Mutations in a minibinder against a Saccharibacteria kinase inhibitor

A tyrosine on a strand stands out in this site, which is otherwise built from loops and a little helix. It belongs to a kinase inhibitor from unclassified Candidatus Saccharibacteria, of which the sequence shown may be one domain. All structures here were modeled, and every effect on binding is a prediction rather than a measurement.

Target: MSLELTSSVMSNGGEFPKDYTCNGRNVSLPLEISGVPIGAQSLVLIFDDPDAAKEPAGFGRTYDHWILYNIPPIDQKIPENTIPEGAKFAINSSGGTNYVGPCPPTLRHRYSFRLYALGSVLEINNPTKEQIVQAMQGQIIEQTELYSYYEQTEDQ

Starting binder: KLSERAKILRRARSLLYNGQAEANYLKPKYAGDGEIVKALEEELDRYNAAIAWVERELEKEKQ

A model of the two together, with the target as the first chain:
Amino acid sequence: MSLELTSSVMSNGGEFPKDYTCNGRNVSLPLEISGVPIGAQSLVLIFDDPDAAKEPAGFGRTYDHWILYNIPPIDQKIPENTIPEGAKFAINSSGGTNYVGPCPPTLRHRYSFRLYALGSVLEINNPTKEQIVQAMQGQIIEQTELYSYYEQTEDQ
Amino acid sequence: KLSERAKILRRARSLLYNGQAEANYLKPKYAGDGEIVKALEEELDRYNAAIAWVERELEKEKQ
Repeated sequence: MSLELTSSVMSNGGEFPKDYTCNGRNVSLPLEISGVPIGAQSLVLIFDDPDAAKEPAGFGRTYDHWILYNIPPIDQKIPENTIPEGAKFAINSSGGTNYVGPCPPTLRHRYSFRLYALGSVLEINNPTKEQIVQAMQGQIIEQTELYSYYEQTEDQ
Repeated sequence: KLSERAKILRRARSLLYNGQAEANYLKPKYAGDGEIVKALEEELDRYNAAIAWVERELEKEKQ
């Protein structure tokens, strides 16, 4: 059984639900982690929007929405607006660590949750996404993606 | 359904988030220059206040 990341409110490749964006309650989605590989010592979740780089106001950069690390390496359900007990968080593009929902100024953006199973627990404090990515090098056992699309429309 | 005012406010909010993100990106790059860091922190305070104001105005538009 392979590592999977799913949500009860969003299908892979589908539409990002408005309730979990800046146009709704702006809270993290319910997520389910399954198929955690034997030998995993921690999980990392990176939620970001590389299409932000296409916006003039984005200055060519990905927007980092929500980053968790040292998630317990077990199959689990994570309720909305919750982080798993024991998990830590990295600094996102808002300058804080809380989930920031999709809020694209224009265009339809692709939002990606990437989940990584690691061979060790990360020993770092208050990291950026770049520091998390660097620390993961050489120890990713398995990874998976849950992605979706969102565009702010005049009728929503 | 969405009023013209609400449309403008939503776009403004998205642009304010981008400005906030840029300031947060720049601040550690200039950590050794206290005057630039101070200016970026003041800019962040203004972005945060403006975002909060836009959110309150958007909430009024739902009524």

The 63-residue binder lay with its first helix across the site, meeting that tyrosine, Tyr63, with its own Ala21. Each candidate was made from the template, the best design up to that point, and compared with it.

1. Introduced into the starting design, Y25F produced no net change in predicted binding. The binder's Tyr25 had rested against the target's Arg61, and phenylalanine did the same, suggesting that the hydroxyl added little. The template kept its tyrosine.

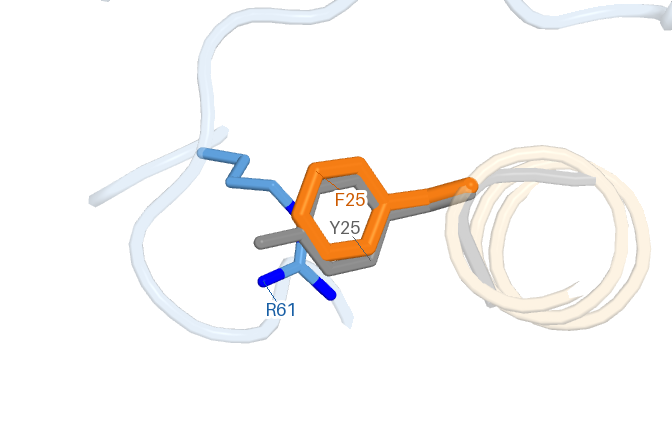
Y25F beside target Arg61, with the old side chain gray, the new one orange and target residues blue, as in every close-up. Each close-up shows one of several predicted models, with close polar atoms joined by dashes; the text follows the consensus of the predictions, so the two can differ.

2. For Y17I, predicted affinity improved. The binder's Tyr17 had touched the target's Cys103, whereas isoleucine reached both Cys103 and Tyr63. A compact, branched hydrophobic side chain probably fitted better between them. This candidate became the template.

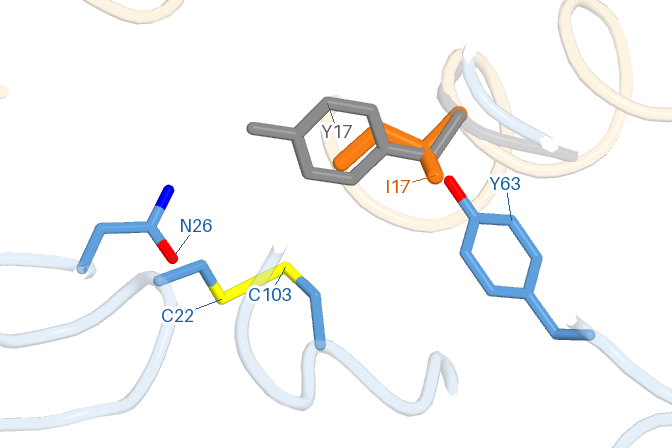
Y17I with target Cys22, Asn26, Tyr63 and Cys103.

3. With R13Y/N18E in place, modeled binding fell sharply. The binder's Tyr13 still lay against the target's Cys22 and Cys103, but lacked arginine's hydrogen bonds to Asn23 and the Cys22 backbone. Its Glu18 brought a charge up to the target's nonpolar Ala57 and Pro105. Elsewhere, new hydrogen bonds formed, while binder Lys7 lost its salt bridge to target Glu154 and binder Ile17 left Tyr63. Either mutation could have been responsible.

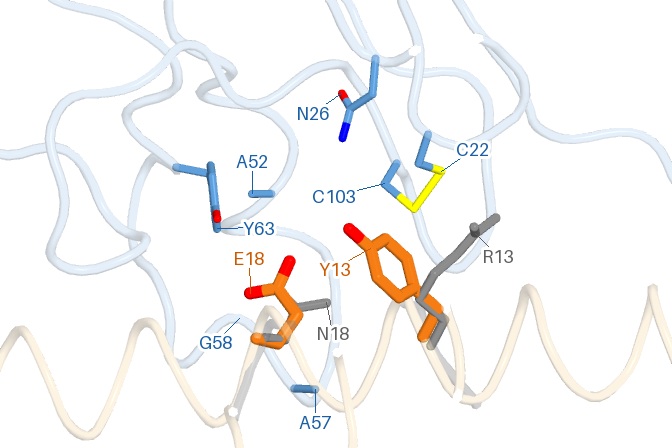
R13Y/N18E with target Cys22, Ala57, Tyr63 and Cys103.

4. N24W/Y25D gave a much worse binder by prediction. The binder's Asn24 had hydrogen-bonded to the backbone of the target's Ser93 and Ser94 and touched Gly95, while its Tyr25 covered Arg61. The candidate could not be placed reliably on the target, so no new contacts could be read and neither mutation could be singled out.

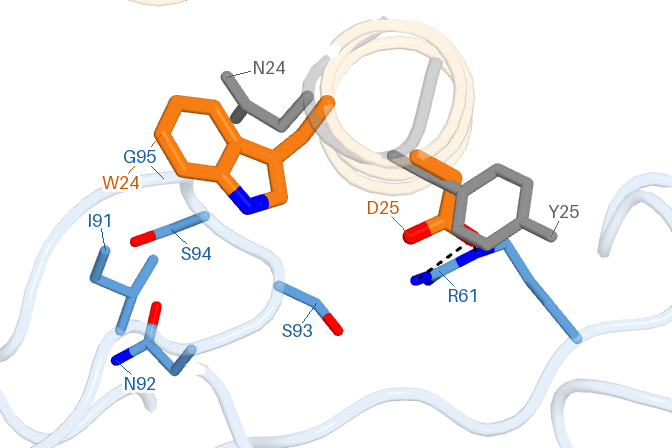
N24W/Y25D with target Arg61, Ser93, Ser94 and Gly95.

5. Expected affinity after N24M stood far below that of the template. Methionine still touched the target's Gly95, but the hydrogen bonds to Ser93 and Ser94 were gone, as was the distant salt bridge from binder Lys7. The exposed backbone of this target loop seemed to need a polar partner, which methionine could not supply.

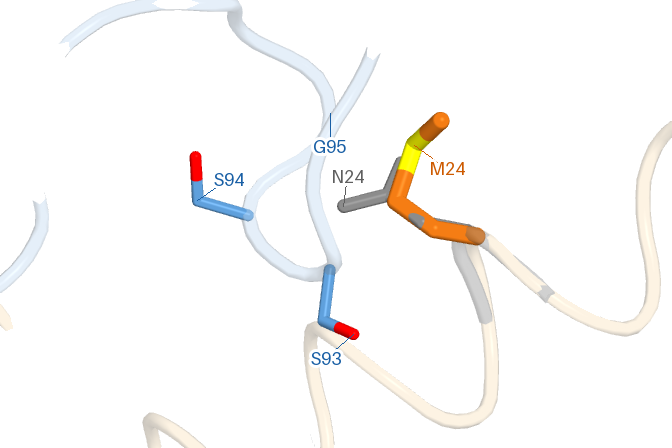
N24M with target Ser93, Ser94 and Gly95.

6. When the binder was modified through A21G, its computed affinity fell. The alanine methyl had nestled against the target's Tyr63 and Ser93, which glycine only grazed. The mutation probably left a gap, and glycine also tends to destabilize a helix.

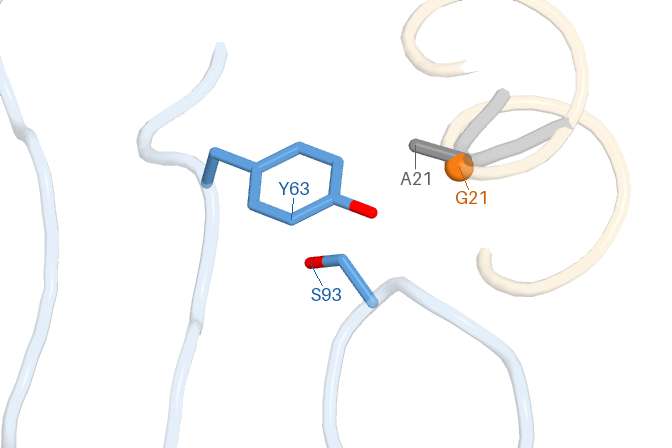
A21G with target Tyr63 and Ser93.

7. Introduced into the template, N24Y produced a loss in predicted binding. The ring lay against the target's Ile91, Ser93 and Gly95, and the binder's neighboring Tyr25 gained a hydrogen bond to Ser93. These additions apparently did not make up for losing asparagine's hydrogen bonds to the loop backbone.

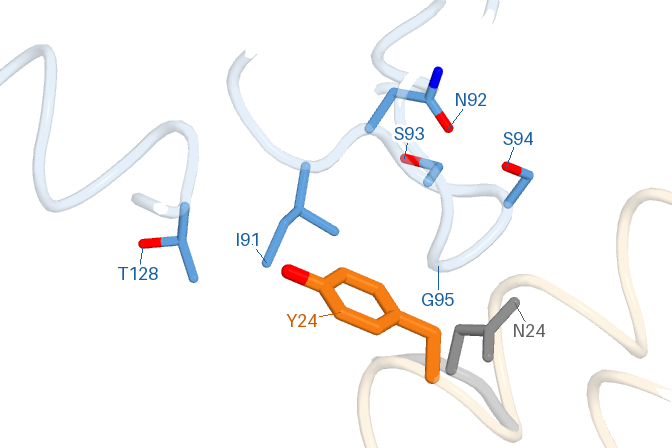
N24Y with target Ile91, Ser93, Ser94 and Gly95.

8. For S14I, modeled affinity was compromised. The binder's Ser14 had hydrogen-bonded to the target's Gln152 and Cys103 backbone while touching Pro105. Isoleucine kept only the proline contact, and the salt bridge from binder Lys7 also lapsed. The small hydroxyl was evidently worth more here than added hydrophobic bulk.

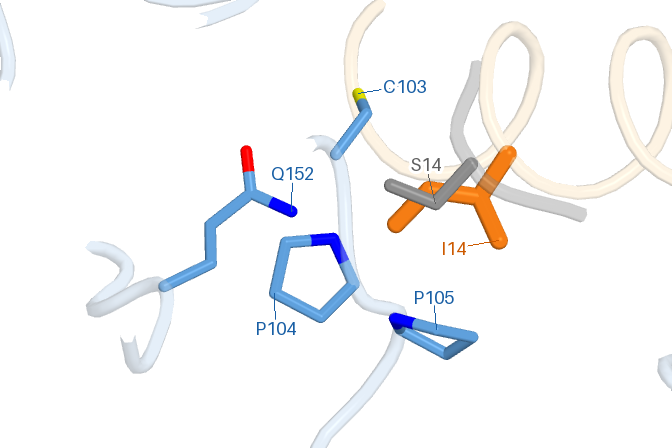
S14I with target Cys103, Pro105 and Gln152.

9. With L2F in place, predicted binding fell. Leu2, in a loop at the binder's N-terminus, had only brushed the target's Thr153, Glu154 and Gln156, and phenylalanine was just as loosely associated with Lys18 and Glu154. Such faint contacts did not explain the loss.

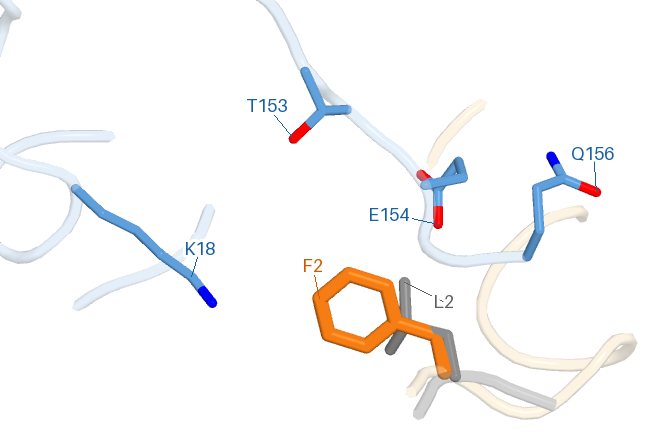
L2F with target Lys18, Thr153, Glu154 and Gln156.

10. N18V yielded a better binder in the models. The binder's Asn18 had touched the target's Ala57 without forming a hydrogen bond, and valine instead met Phe59. A hydrophobic side chain plausibly suited these nonpolar neighbors better than an amide did. The mutation joined Y17I in the template.

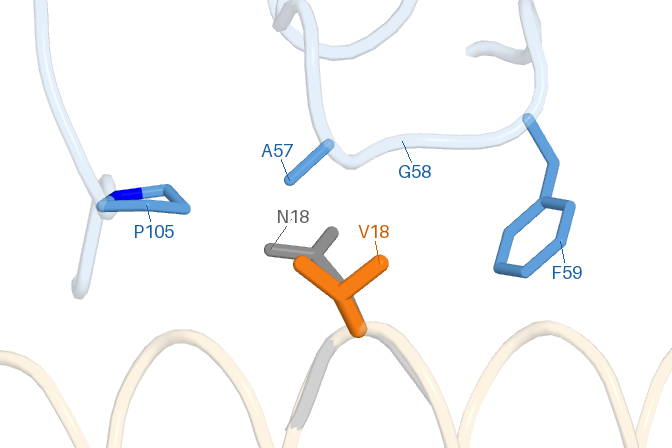
N18V with target Ala57, Gly58, Phe59 and Pro105.

11. Computed affinity after S14Y/Y25F stood far below that of the template. The binder's Tyr14 lay against the target's Glu55, Gly58 and Pro105 but made none of serine's hydrogen bonds, and the contacts of binder Arg10 shifted. Phe25 in the binder kept the target's Arg61 and added Phe59. Since Y25F alone had been neutral in an earlier template, the likelier cause was a large ring displacing the serine.

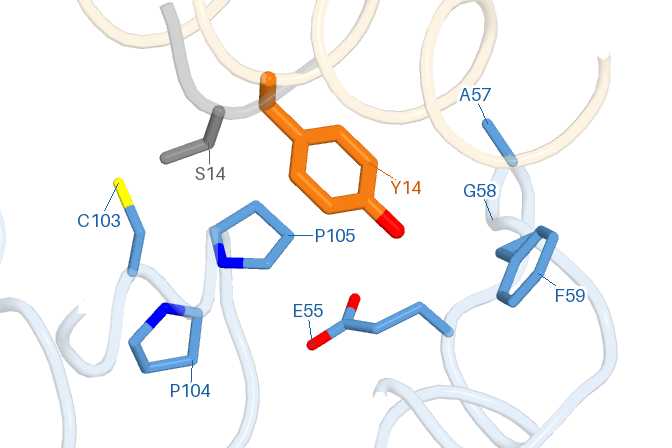
S14Y with target Glu55, Gly58, Cys103 and Pro105.

12. When the binder was modified through V18F/P28R, its predicted affinity rose. The binder's Phe18 gave up valine's contact with target Phe59 and settled among Ala52, Glu55, Ala57, Gly58, Tyr63 and Pro105, apparently filling a largely nonpolar pocket. Its Arg28 reached the target's Thr128, where proline had made no lasting contact, and removing a proline may also have steadied the helix. Neither mutation was tested alone, so their shares remained unknown. Both entered the template.

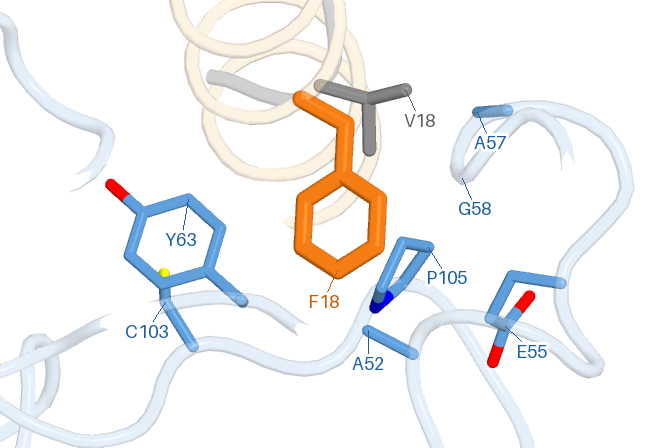
V18F with target Ala52, Glu55, Ala57, Gly58, Tyr63 and Pro105.

13. Introduced into the new template, F18D/Q20R produced a large loss in expected binding. Of the target pocket, aspartate reached only Ala57, while the binder's Arg20 touched target Ser94 just as glutamine had. Emptying the pocket and placing a negative charge near the target's Glu55 seemed the more probable cause, though it was not isolated.

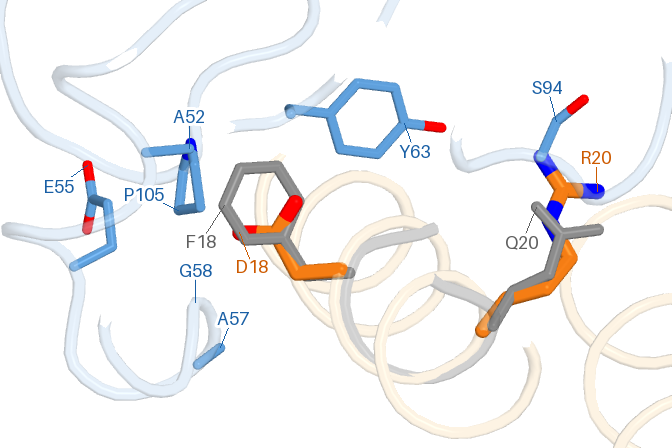
F18D/Q20R with target Glu55, Ala57, Tyr63, Ser94 and Pro105.

14. For I17M/F18Y, predicted affinity was essentially unaltered. The binder's Tyr18 reproduced the pocket contacts of phenylalanine, and its Met17 held the target's Cys103 but not Tyr63. Both substitutions appeared tolerable, although opposing effects could have canceled. The template was retained.

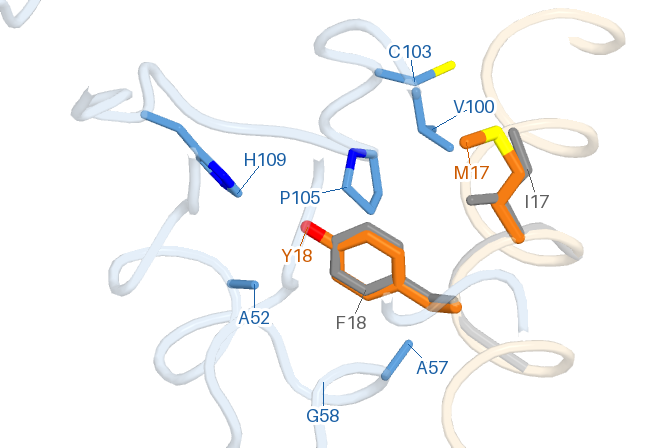
I17M/F18Y with target Ala52, Ala57, Gly58, Cys103 and Pro105.

15. With Q20I in place, modeled binding stayed about level. Isoleucine leaned on the target's Ser94 as glutamine had, suggesting that this contact depended little on polarity. The mutation was not carried forward.

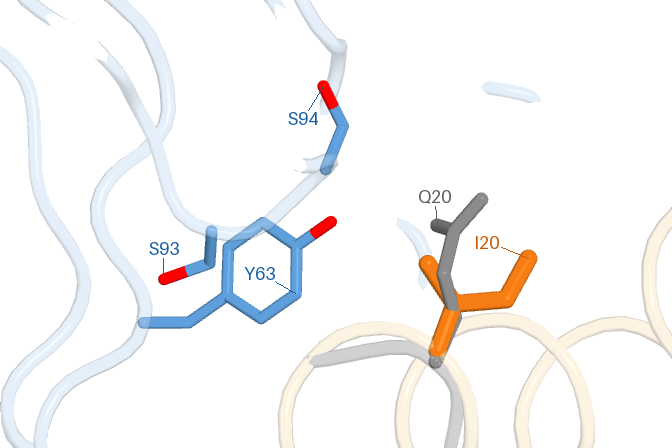
Q20I with target Tyr63, Ser93 and Ser94.

16. F18W/N24H was predicted to make a worse binder. The binder's Trp18 kept the pocket contacts and extended to the target's His109. Its His24 touched target Ser94 and Gly95 and kept the backbone hydrogen bond to Ser94 but not that to Ser93, while binder Gln20 lost touch with Ser94. The loss matched the earlier replacements of Asn24, though tryptophan might also have been too large.

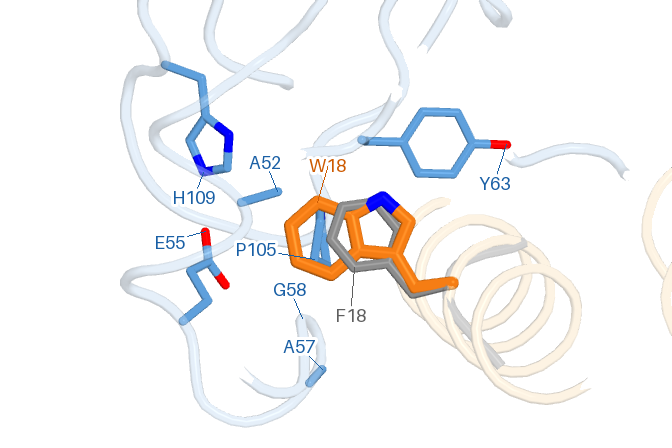
F18W with target Ala52, Ala57, Tyr63, Pro105 and His109.

17. Expected affinity after R10E/R13H stood below that of the template. The binder's Glu10 kept a hydrogen bond to the target's Asn23 and removed the like-charge pairing of Arg10 with target Lys18. However, its His13 scarcely reached Cys22 and Cys103 and lacked arginine's hydrogen bonds, and its Phe18 slipped off Tyr63. Any electrostatic relief was presumably outweighed.

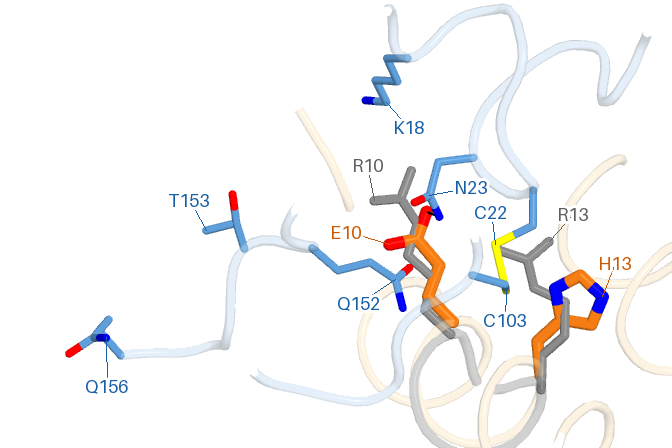
R10E/R13H with target Lys18, Cys22, Asn23 and Cys103.

18. When the binder was modified through R10K, its computed affinity held roughly steady. Lysine left the target's Asn23 and Lys18 and instead lay against Gln156, hydrogen-bonding to its backbone. This looked like an even trade, and the template kept arginine.

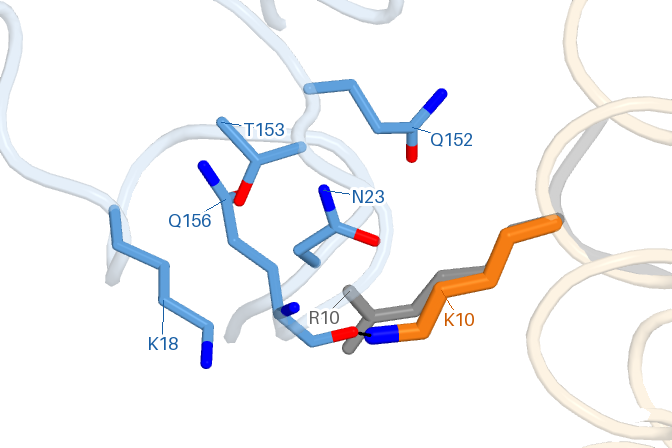
R10K with target Lys18, Asn23 and Gln156.

19. Introduced into the template, R13A produced a loss in predicted binding. Alanine made no lasting contact, whereas arginine had spanned the target's Cys22 and Cys103 and hydrogen-bonded to Asn23 and the Cys22 backbone. This single mutation showed that Arg13 contributed, and suggested that its replacement had also hurt the pairs containing tyrosine or histidine there.

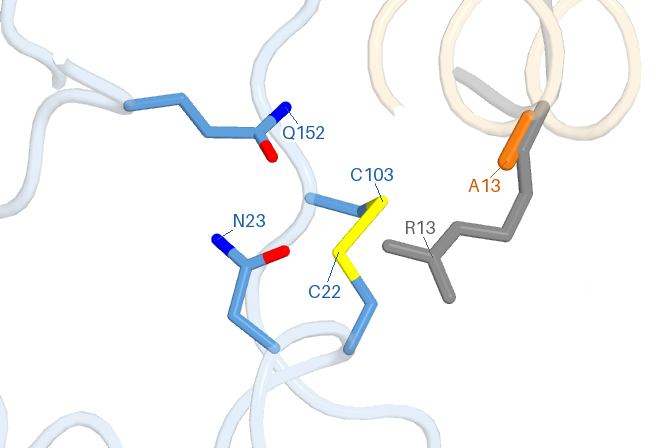
R13A with target Cys22, Asn23, Cys103 and Gln152.

The best design was candidate 12, which differed from the start by Y17I/N18F/P28R. It was predicted to bind far better than the starting design, and its interface was modeled with confidence.

Final binder: KLSERAKILRRARSLLIFGQAEANYLKRKYAGDGEIVKALEEELDRYNAAIAWVERELEKEKQ

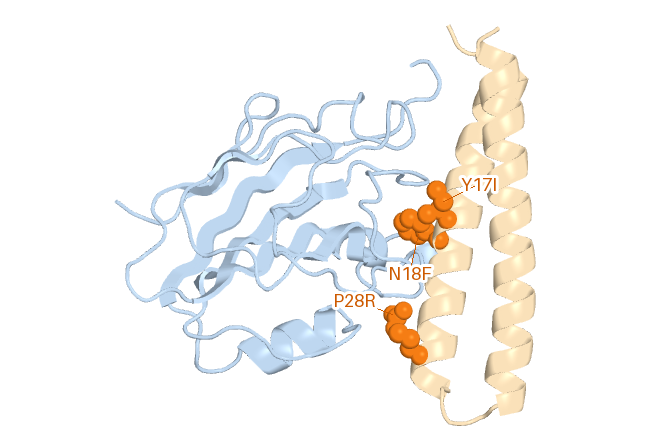
The final complex, with the target pale blue, the binder pale orange and the side chains that differ from the start as orange spheres.

The predictions favored a hydrophobic center flanked by well-placed hydrogen bonds. At the center, they favored binder Phe18, or possibly tyrosine, in the pocket around the target's Ala52, Ala57, Tyr63 and Pro105, an aliphatic residue such as Ile17 against target Cys103, and the methyl of binder Ala21 against Tyr63. On the flanks, they favored binder Arg13 for the target's Cys22 and Asn23, Ser14 for Gln152 and the Cys103 backbone, and Asn24 for the backbone of Ser93 and Ser94. Binder Arg28 came with a gain but was never assessed alone, while positions 10, 20 and 25 accepted lysine, isoleucine and phenylalanine respectively. The models argued against replacing binder Arg13, putting bulky side chains at 14 or 24, and using glycine at 21 or phenylalanine at 2. On evidence from paired mutations only, they also disfavored an acidic residue at 18.